Designing a minibinder against an octopus ankyrin repeat protein

A phenylalanine, the last residue but one of the target chain, marks the binding site on ankyrin repeat domain-containing protein 46-like from Octopus. It belongs to a short, largely hydrophobic helical stretch that follows a loop rich in arginine and aspartate. The sequence used here may be just one domain of the protein.

Target: MKWLLGVLHLEYSVFLQDMDIKKIKEKIESGDIEGAKSMIESRSDRINLRDSNGKTYLMAASAEGNIVLINLLIDAGADLDKRDTRGRTAFYHAVFG

The starting design is a minibinder of 94 residues: SEAREALKEARDEAAEELAEEFPSLSPNLIRDAAEILAALRGLPFETEDGEEVRLSDIEEEELDEREEFARSLLAGNPELLKAFEKIFDEAVAQ

Predicted structure:
Amino acid sequence: MKWLLGVLHLEYSVFLQDMDIKKIKEKIESGDIEGAKSMIESRSDRINLRDSNGKTYLMAASAEGNIVLINLLIDAGADLDKRDTRGRTAFYHAVFG
Amino acid sequence: SEAREALKEARDEAAEELAEEFPSLSPNLIRDAAEILAALRGLPFETEDGEEVRLSDIEEEELDEREEFARSLLAGNPELLKAFEKIFDEAVAQ
């Protein structure tokens, strides 16, 4: 029973992390910019987290051209100087995708 | 190869130009700016998947969109925005 709860907790934590970014994008698409901003600000201590490829949320937003998300991430303290595993910043991703 | 060495030299030259003109920009940002300048001068760049492409292979409407994305990203970094605008104005003038 304990291992089952451990598995459910891990999946729940991963799911919440993915849900947060999807929810933020959904709020932007529906026009709830203040809601999206509030969600981003609640995560400001994790704003510069990097995935296994070294990519930040700012790099992903820049690659997909999500201008509203770019601006909200920058306002929340996203660091333009972070590099992915290939040494590229969000600036590269904004131009080259 | 000779082509890869020539590309490296062109990017290194662009980086030296940009670092001299914009000395407060970080090396990470100078490197990316240099790759953009080289691409606008007609040199190939590498996609995330490792494919070699040229900006001439991309439609003008998409390039205009990418410029807007970059301007939004750079709005809070006035020195980098100045560098980007100089690079892009040079390319349009050609």

All structures and binding changes described here come from computational prediction, and none is measured in the lab. Each candidate is made from the best design so far and compared with it.

1. For the Leu29Gln, Glu35Asn, Arg66Leu and Leu73Ile variant, the predicted binding affinity declines sharply. In the starting design, Leu29 and Leu73 both rest against target Leu80, Glu35 lies on target Tyr92 and Phe96, and Arg66 hydrogen-bonds to the target backbone. The variant cannot be placed reliably on the target, and no one substitution can be blamed. The starting design stays.

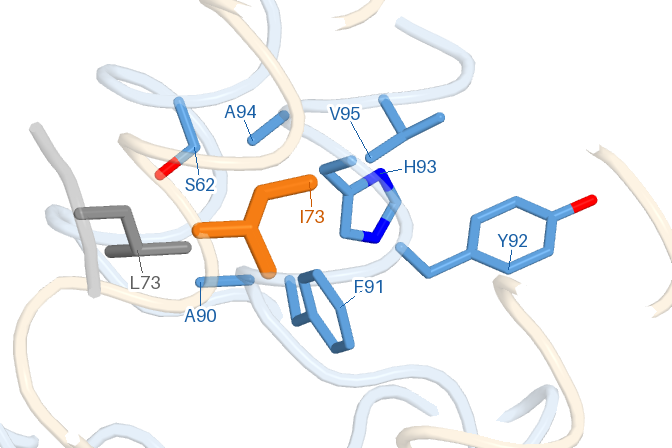
Leu73Ile is overlaid on the earlier pose, with the old side chain gray, the new one orange and target residues, including Ala90 and Phe91, blue. In every panel, a dashed line is a polar contact in that particular model; a bond that most other predictions lack is treated as absent in the text.

2. Adding Val53Arg to the binder should make binding tighter. Neither side chain at this position in strand 2 holds a steady contact with the target. Elsewhere, binder Leu55 settles against target Phe96, while binder Arg31 comes near the like-charged target Arg83. The benefit may be indirect, perhaps through the added packing. Arg53 is carried forward.

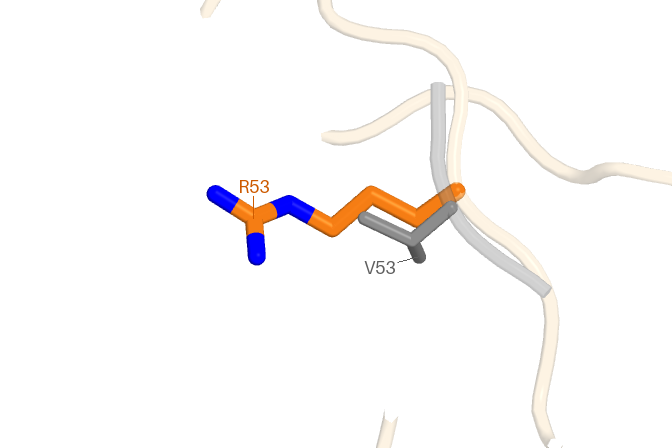
Val53Arg is shown with no target residue close enough to draw.

3. For Ala39Val, Thr47Gln, Leu55Trp and Leu73Ser, modelled binding to the target is much lower. Binder Leu73, in helix 3, nestles among target Leu58, Ile70, Leu80, Ala90 and Phe91, whereas serine reaches only Ile70. The new Val39 and Trp55 still touch target Phe96, and Gln47 forms a backbone hydrogen bond with target Arg86. A small polar group in a hydrophobic pocket is the likeliest cause, though it is not tested alone. None of these is kept.

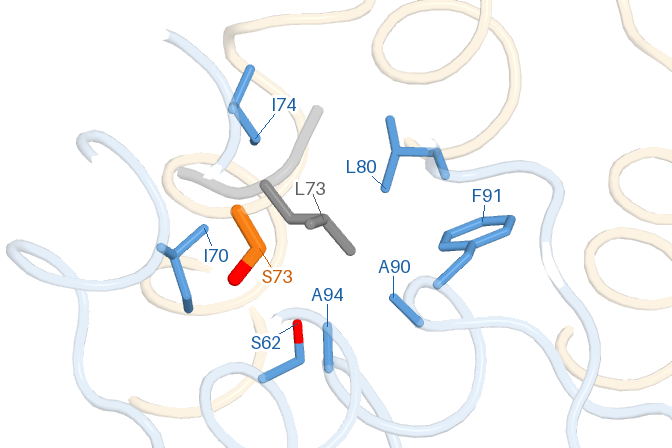
Leu73Ser is shown with target residues including Ile70, Leu80, Ala90 and Phe91.

4. For the Leu40Tyr, Glu48Asp, Phe69Ser and Ser72Thr variant, the computed affinity improves. In a binder loop, Asp48 keeps the salt bridge to target Lys55 and adds one to Arg88. In helix 3, Thr72, with its extra methyl group, reaches target Ile70 as well as Ile67. These gains may outweigh the loss of Phe69's packing and of binder Arg66's hydrogen bonds, but the credit cannot be divided. Position 40 has no steady contact before or after. All four substitutions are carried forward.

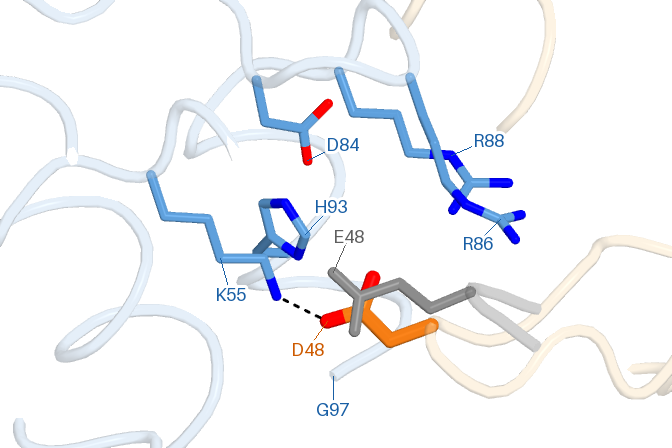
Glu48Asp is shown with target residues including Lys55, Asp84, Arg86 and Arg88.

5. Adding Asp48Thr and Arg66Tyr is expected to make binding much weaker. Neutral threonine cannot replace Asp48's salt bridges to target Lys55 and Arg88. Binder Arg66 only grazes target Ala94 to Gly97 at this stage, but a rigid ring might fit poorly there. With no dependable model of the complex, either explanation remains possible, and the pair is dropped.

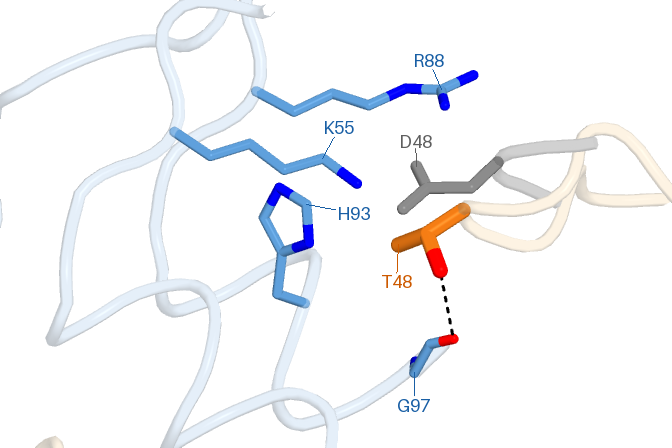
Asp48Thr is shown with target Lys55, Arg88, His93 and Gly97.

6. For Ala70Gly, predicted binding to the target is far lower. Binder Ala70 just brushes target Ala94 and Val95, so its contacts hardly explain why the variant has no reliable binding position. Glycine makes a backbone more flexible and may destabilize helix 3, which presents Thr72 and Leu73 to the target. Alanine stays.

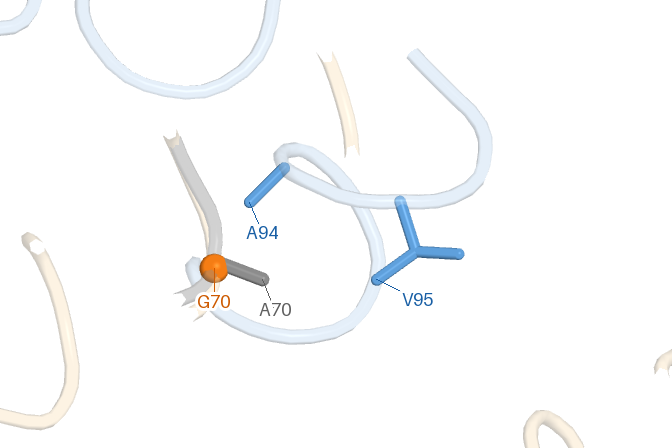
Ala70Gly is shown beside target Ala94 and Val95.

7. For the Leu29Phe variant, the modelled affinity declines. Leucine at this position in helix 2 lies against target Leu80 and Thr89, while phenylalanine meets Phe91 instead. Target Phe91 also gains binder Ala70 as a neighbor and loses binder Leu80. Both side chains are hydrophobic, so shape probably decides the matter, with the branched leucine fitting better than a flat ring. Leu29 is retained.

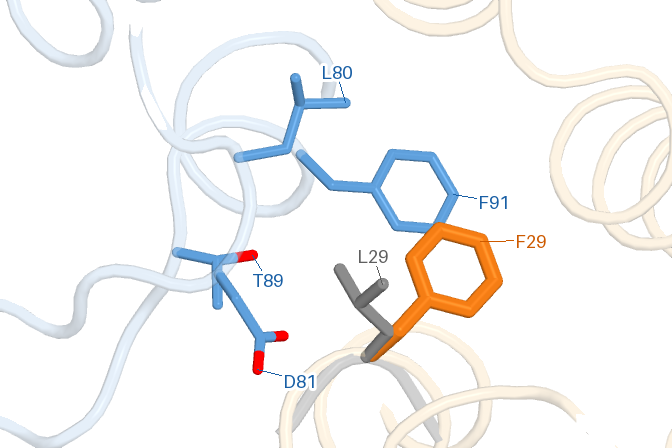
Leu29Phe is shown with target Leu80, Asp81, Thr89 and Phe91.

8. Adding Asn28Ser and Glu35Lys, both in helix 2, is predicted to make binding weaker. Asn28 hydrogen-bonds to target Arg83 and the backbone of Asp81, whereas the shorter serine merely touches Arg83. Lys35 still lies on target Tyr92 but brings a positive charge near target Arg88, and binder Glu46 loses its salt bridge to target Arg86. Lost bonds and repulsion could both contribute. Neither substitution is kept.

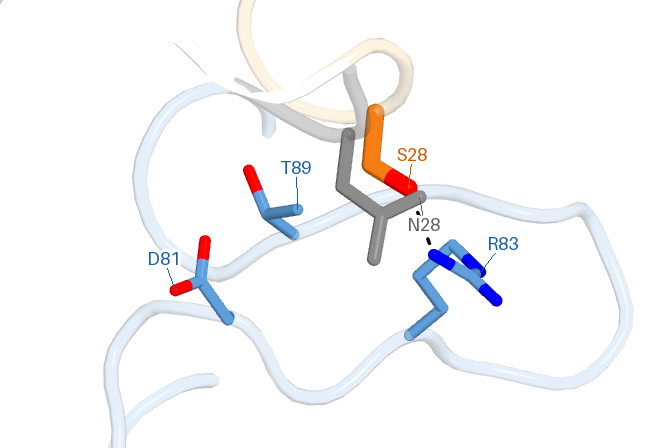
Asn28Ser is shown with target Asp81, Arg83 and Thr89.

9. For Phe45Leu, computed binding to the target is much lower. Both side chains at this position in strand 1 contact target Phe96, and binder Arg66 even gains a hydrogen bond to the backbone of target His93. The contacts do not account for so large a drop. Phe45 stays.

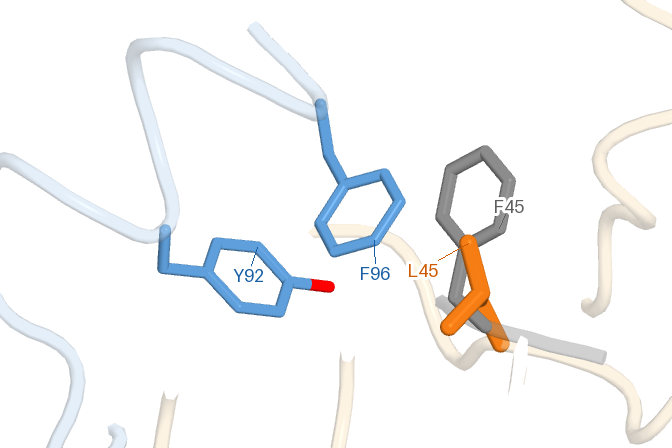
Phe45Leu is shown beside target Tyr92 and Phe96.

10. For the Ser26Asp variant, the predicted affinity declines steeply. Ser26, in the loop before helix 2, hydrogen-bonds to target Asp81. Aspartate replaces that bond with a close approach of negative charges, and binder Asn28 loses its bond to the Asp81 backbone. Repulsion plausibly loosens this edge of the interface, and serine is retained.

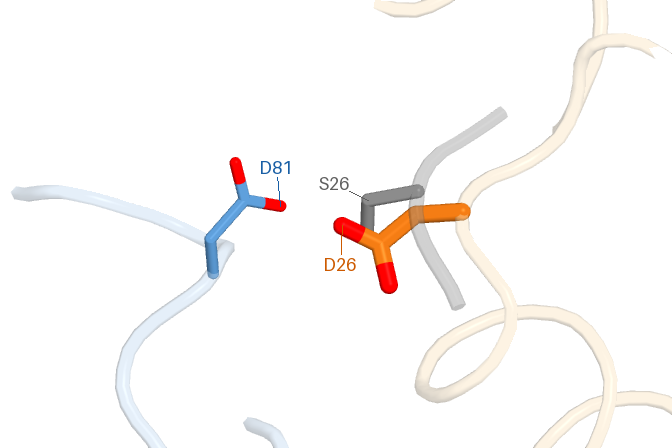
Ser26Asp is shown next to target Asp81.

11. Adding Leu37Ser and Glu67Ala is expected to make binding tighter. These positions, in helices 2 and 3, make no lasting contact with the target before or after, so the contacts offer no explanation. An effect on the binder's own fold is possible. Both substitutions join the best design so far.

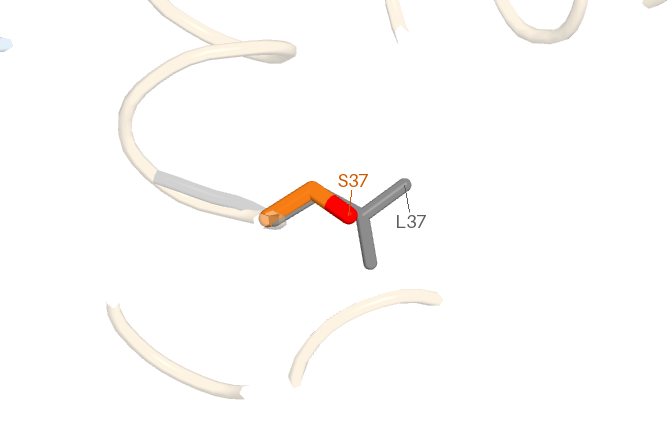
Leu37Ser is shown with no target residue near enough to appear.

12. For Leu80Ala, modelled binding to the target is higher. The binder's Leu80, in helix 4, leans on target Phe91, and alanine gives up that contact. Meanwhile binder Leu29 gains Phe91 while keeping target Leu80 and Thr89, and binder Asn28 packs against target Asp81. Removing bulk may let helix 2 seat more closely. Ala80 is carried forward.

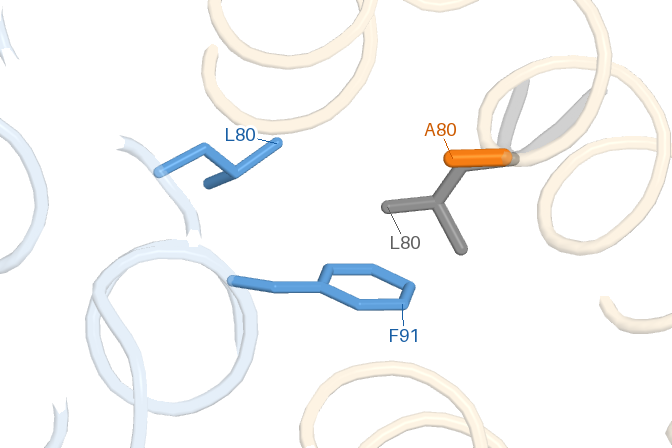
The binder's Leu80Ala is shown with the target's Leu80 and Phe91.

13. For the Glu35Asp and Ile36Met variant, the computed affinity holds roughly steady. In helix 2, Asp35 rests on target Tyr92 and Phe96, which Glu35 only skims in the best design so far. Met36 keeps isoleucine's contacts with target Phe91 and Val95 but loses Phe96. Gains and losses may cancel, and the pair is not adopted.

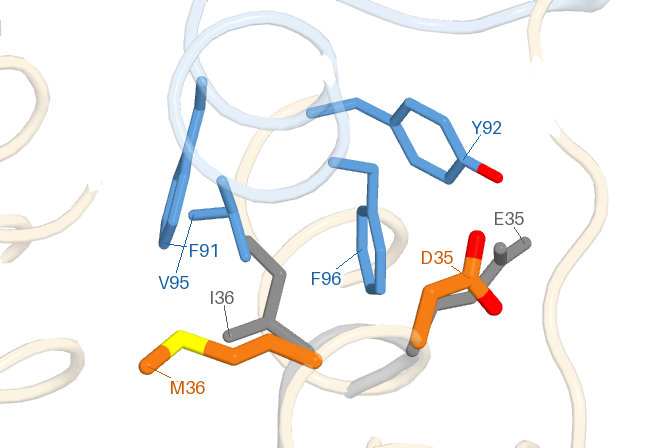
Ile36Met and Glu35Asp are shown with target Phe91, Tyr92, Val95 and Phe96.

14. Adding Leu29Thr, Arg66His, Ala70Met and Thr72Ser is predicted to make binding far weaker. No trustworthy complex emerges, so only the old contacts offer clues. Smaller residues at binder positions 29 and 72 could lose hydrophobic packing, histidine may not reach the backbone of target Val95 and Phe96 as Arg66 now does, and methionine could crowd target Ala94. The causes cannot be separated, and all four are dropped.

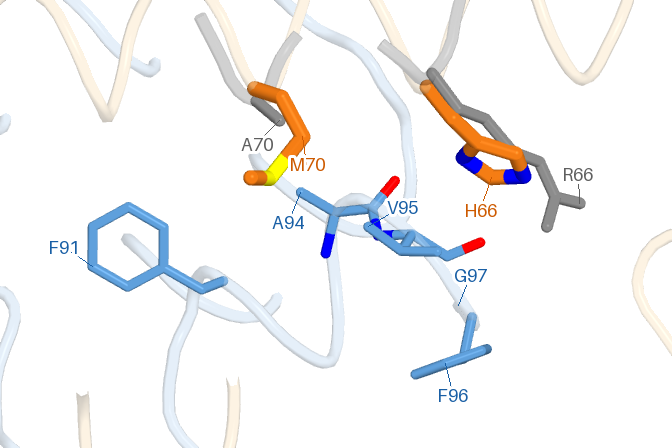
Arg66His and Ala70Met are shown with target Phe91, Ala94, Val95, Phe96 and Gly97.

15. For Asp32Leu, expected binding to the target is much lower. From helix 2, Asp32 hydrogen-bonds to both the side chain and the backbone of target Thr89 and lies against Tyr92. Leucine has a similar branched shape but cannot form these bonds, and the variant finds no convincing position on the target. This suggests that Asp32 is a polar anchor, and it stays.

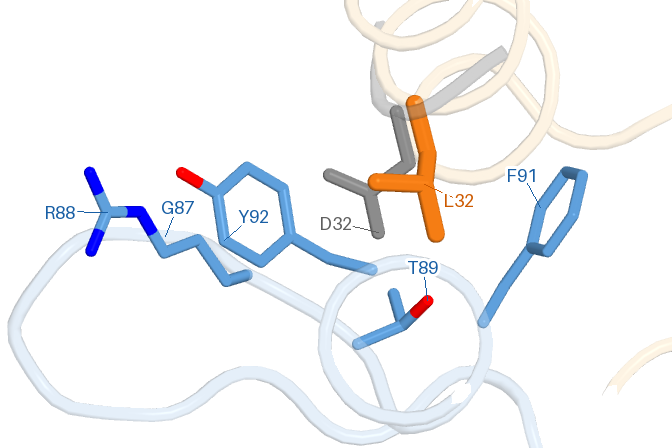
Asp32Leu is overlaid on the earlier pose, with target residues including Thr89, Phe91 and Tyr92.

16. For the Glu35Leu, Arg66Glu, Thr72Met and Leu73Gly variant, the predicted affinity declines greatly. Glycine removes the side chain that fills the target pocket around Ile70 and Phe91, and glutamate cannot donate Arg66's hydrogen bonds to the target backbone. Both are plausible causes, but the modelled complex is too uncertain to read, and the other substitutions may contribute. The candidate is set aside.

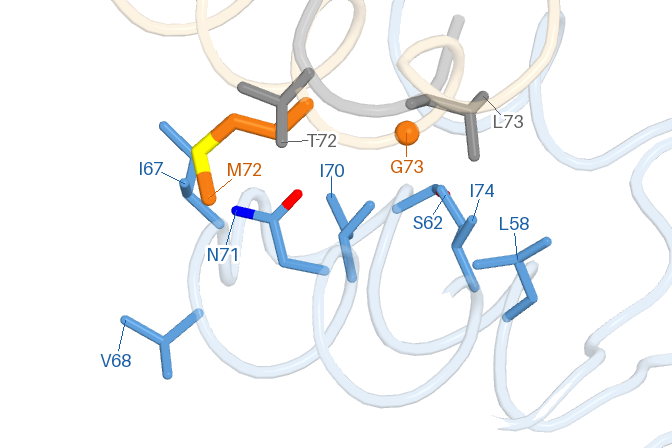
Leu73Gly and Thr72Met are overlaid on the earlier pose, with target residues including Leu58, Ile67 and Ile70.

17. Adding Glu46Ala, Thr47Phe, Asp48Thr and Arg66Gln is expected to make binding weaker. The binder loses the salt bridges from Glu46 to target Arg86 and from Asp48 to target Lys55 and Arg88. Phe47 trades a backbone bond to target Arg86 for contact with Phe96, while Gln66 bonds to the backbone of target Val95 but no longer Phe96. The added packing apparently does not repay the lost polar contacts. None of these is kept.

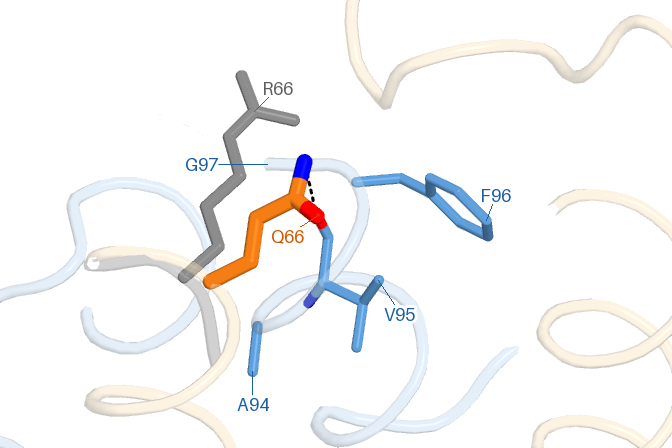
Arg66Gln is shown with target Ala94, Val95, Phe96 and Gly97.

18. For Phe45Asn, predicted binding to the target is about steady. Asparagine still touches target Phe96 and adds a hydrogen bond to Tyr92, while binder Arg53 gains bonds to target Tyr92 and the Phe96 backbone. These polar contacts, absent with Phe45Leu, may compensate for the missing ring. With no clear gain, Phe45 remains.

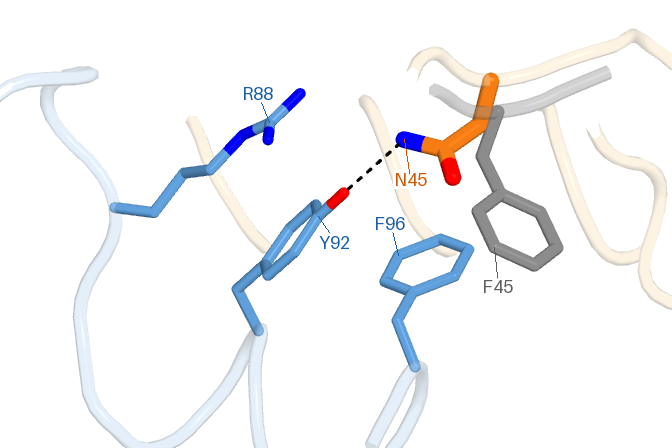
Phe45Asn is shown with target Arg88, Tyr92 and Phe96.

The best design overall is candidate 12, which is predicted to bind far better than the start and has a confidently modelled interface. It carries Leu37Ser, Leu40Tyr, Glu48Asp, Val53Arg, Glu67Ala, Phe69Ser, Ser72Thr and Leu80Ala.

Final design: SEAREALKEARDEAAEELAEEFPSLSPNLIRDAAEISAAYRGLPFETDDGEERRLSDIEEEELDERAESARTLLAGNPEALKAFEKIFDEAVAQ

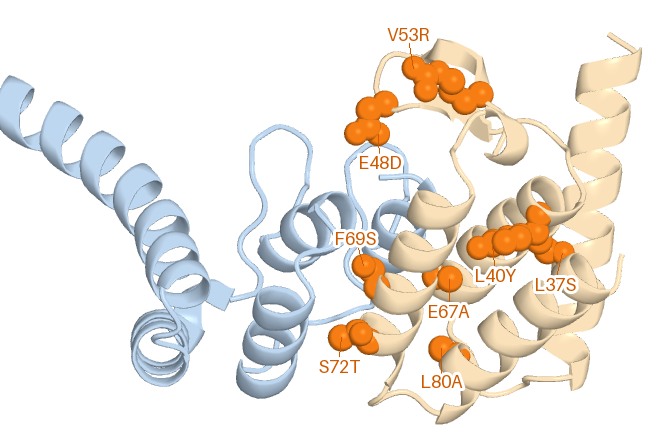
The final complex is shown with the target pale blue, the binder pale orange and the side chains that differ from the start as orange spheres.

Against the target's helices, the predictions favor hydrophobic side chains of well-matched shape. Binder Leu73 fills the pocket around target Ile70 and Phe91, with Thr72 beside it, and position 29 does better with leucine than phenylalanine. Binder Ile36, Ala39, Phe45 and Leu55 gather around target Phe96. Position 45 tolerates a hydrogen-bonding asparagine but not leucine, and binder position 80 does better with alanine than leucine.

Against the target's loops, the predictions favor complementary polar groups: Ser26 and Asn28 at target Asp81, Asp32 at target Thr89, and acids at binder positions 46 and 48 facing target Arg86, Lys55 and Arg88. Binder Arg66, which bonds to the end of the target's last helix, also seems worth keeping, although it is only ever replaced alongside other residues.

The predictions argue against a negative charge beside target Asp81, leucine in place of Asp32 and glycine at binder position 70, and less directly against shrinking Leu73 or removing the salt bridges. They also favor looking beyond the contact surface, where Val53Arg and the pair Leu37Ser and Glu67Ala improve modelled binding without steadily touching the target.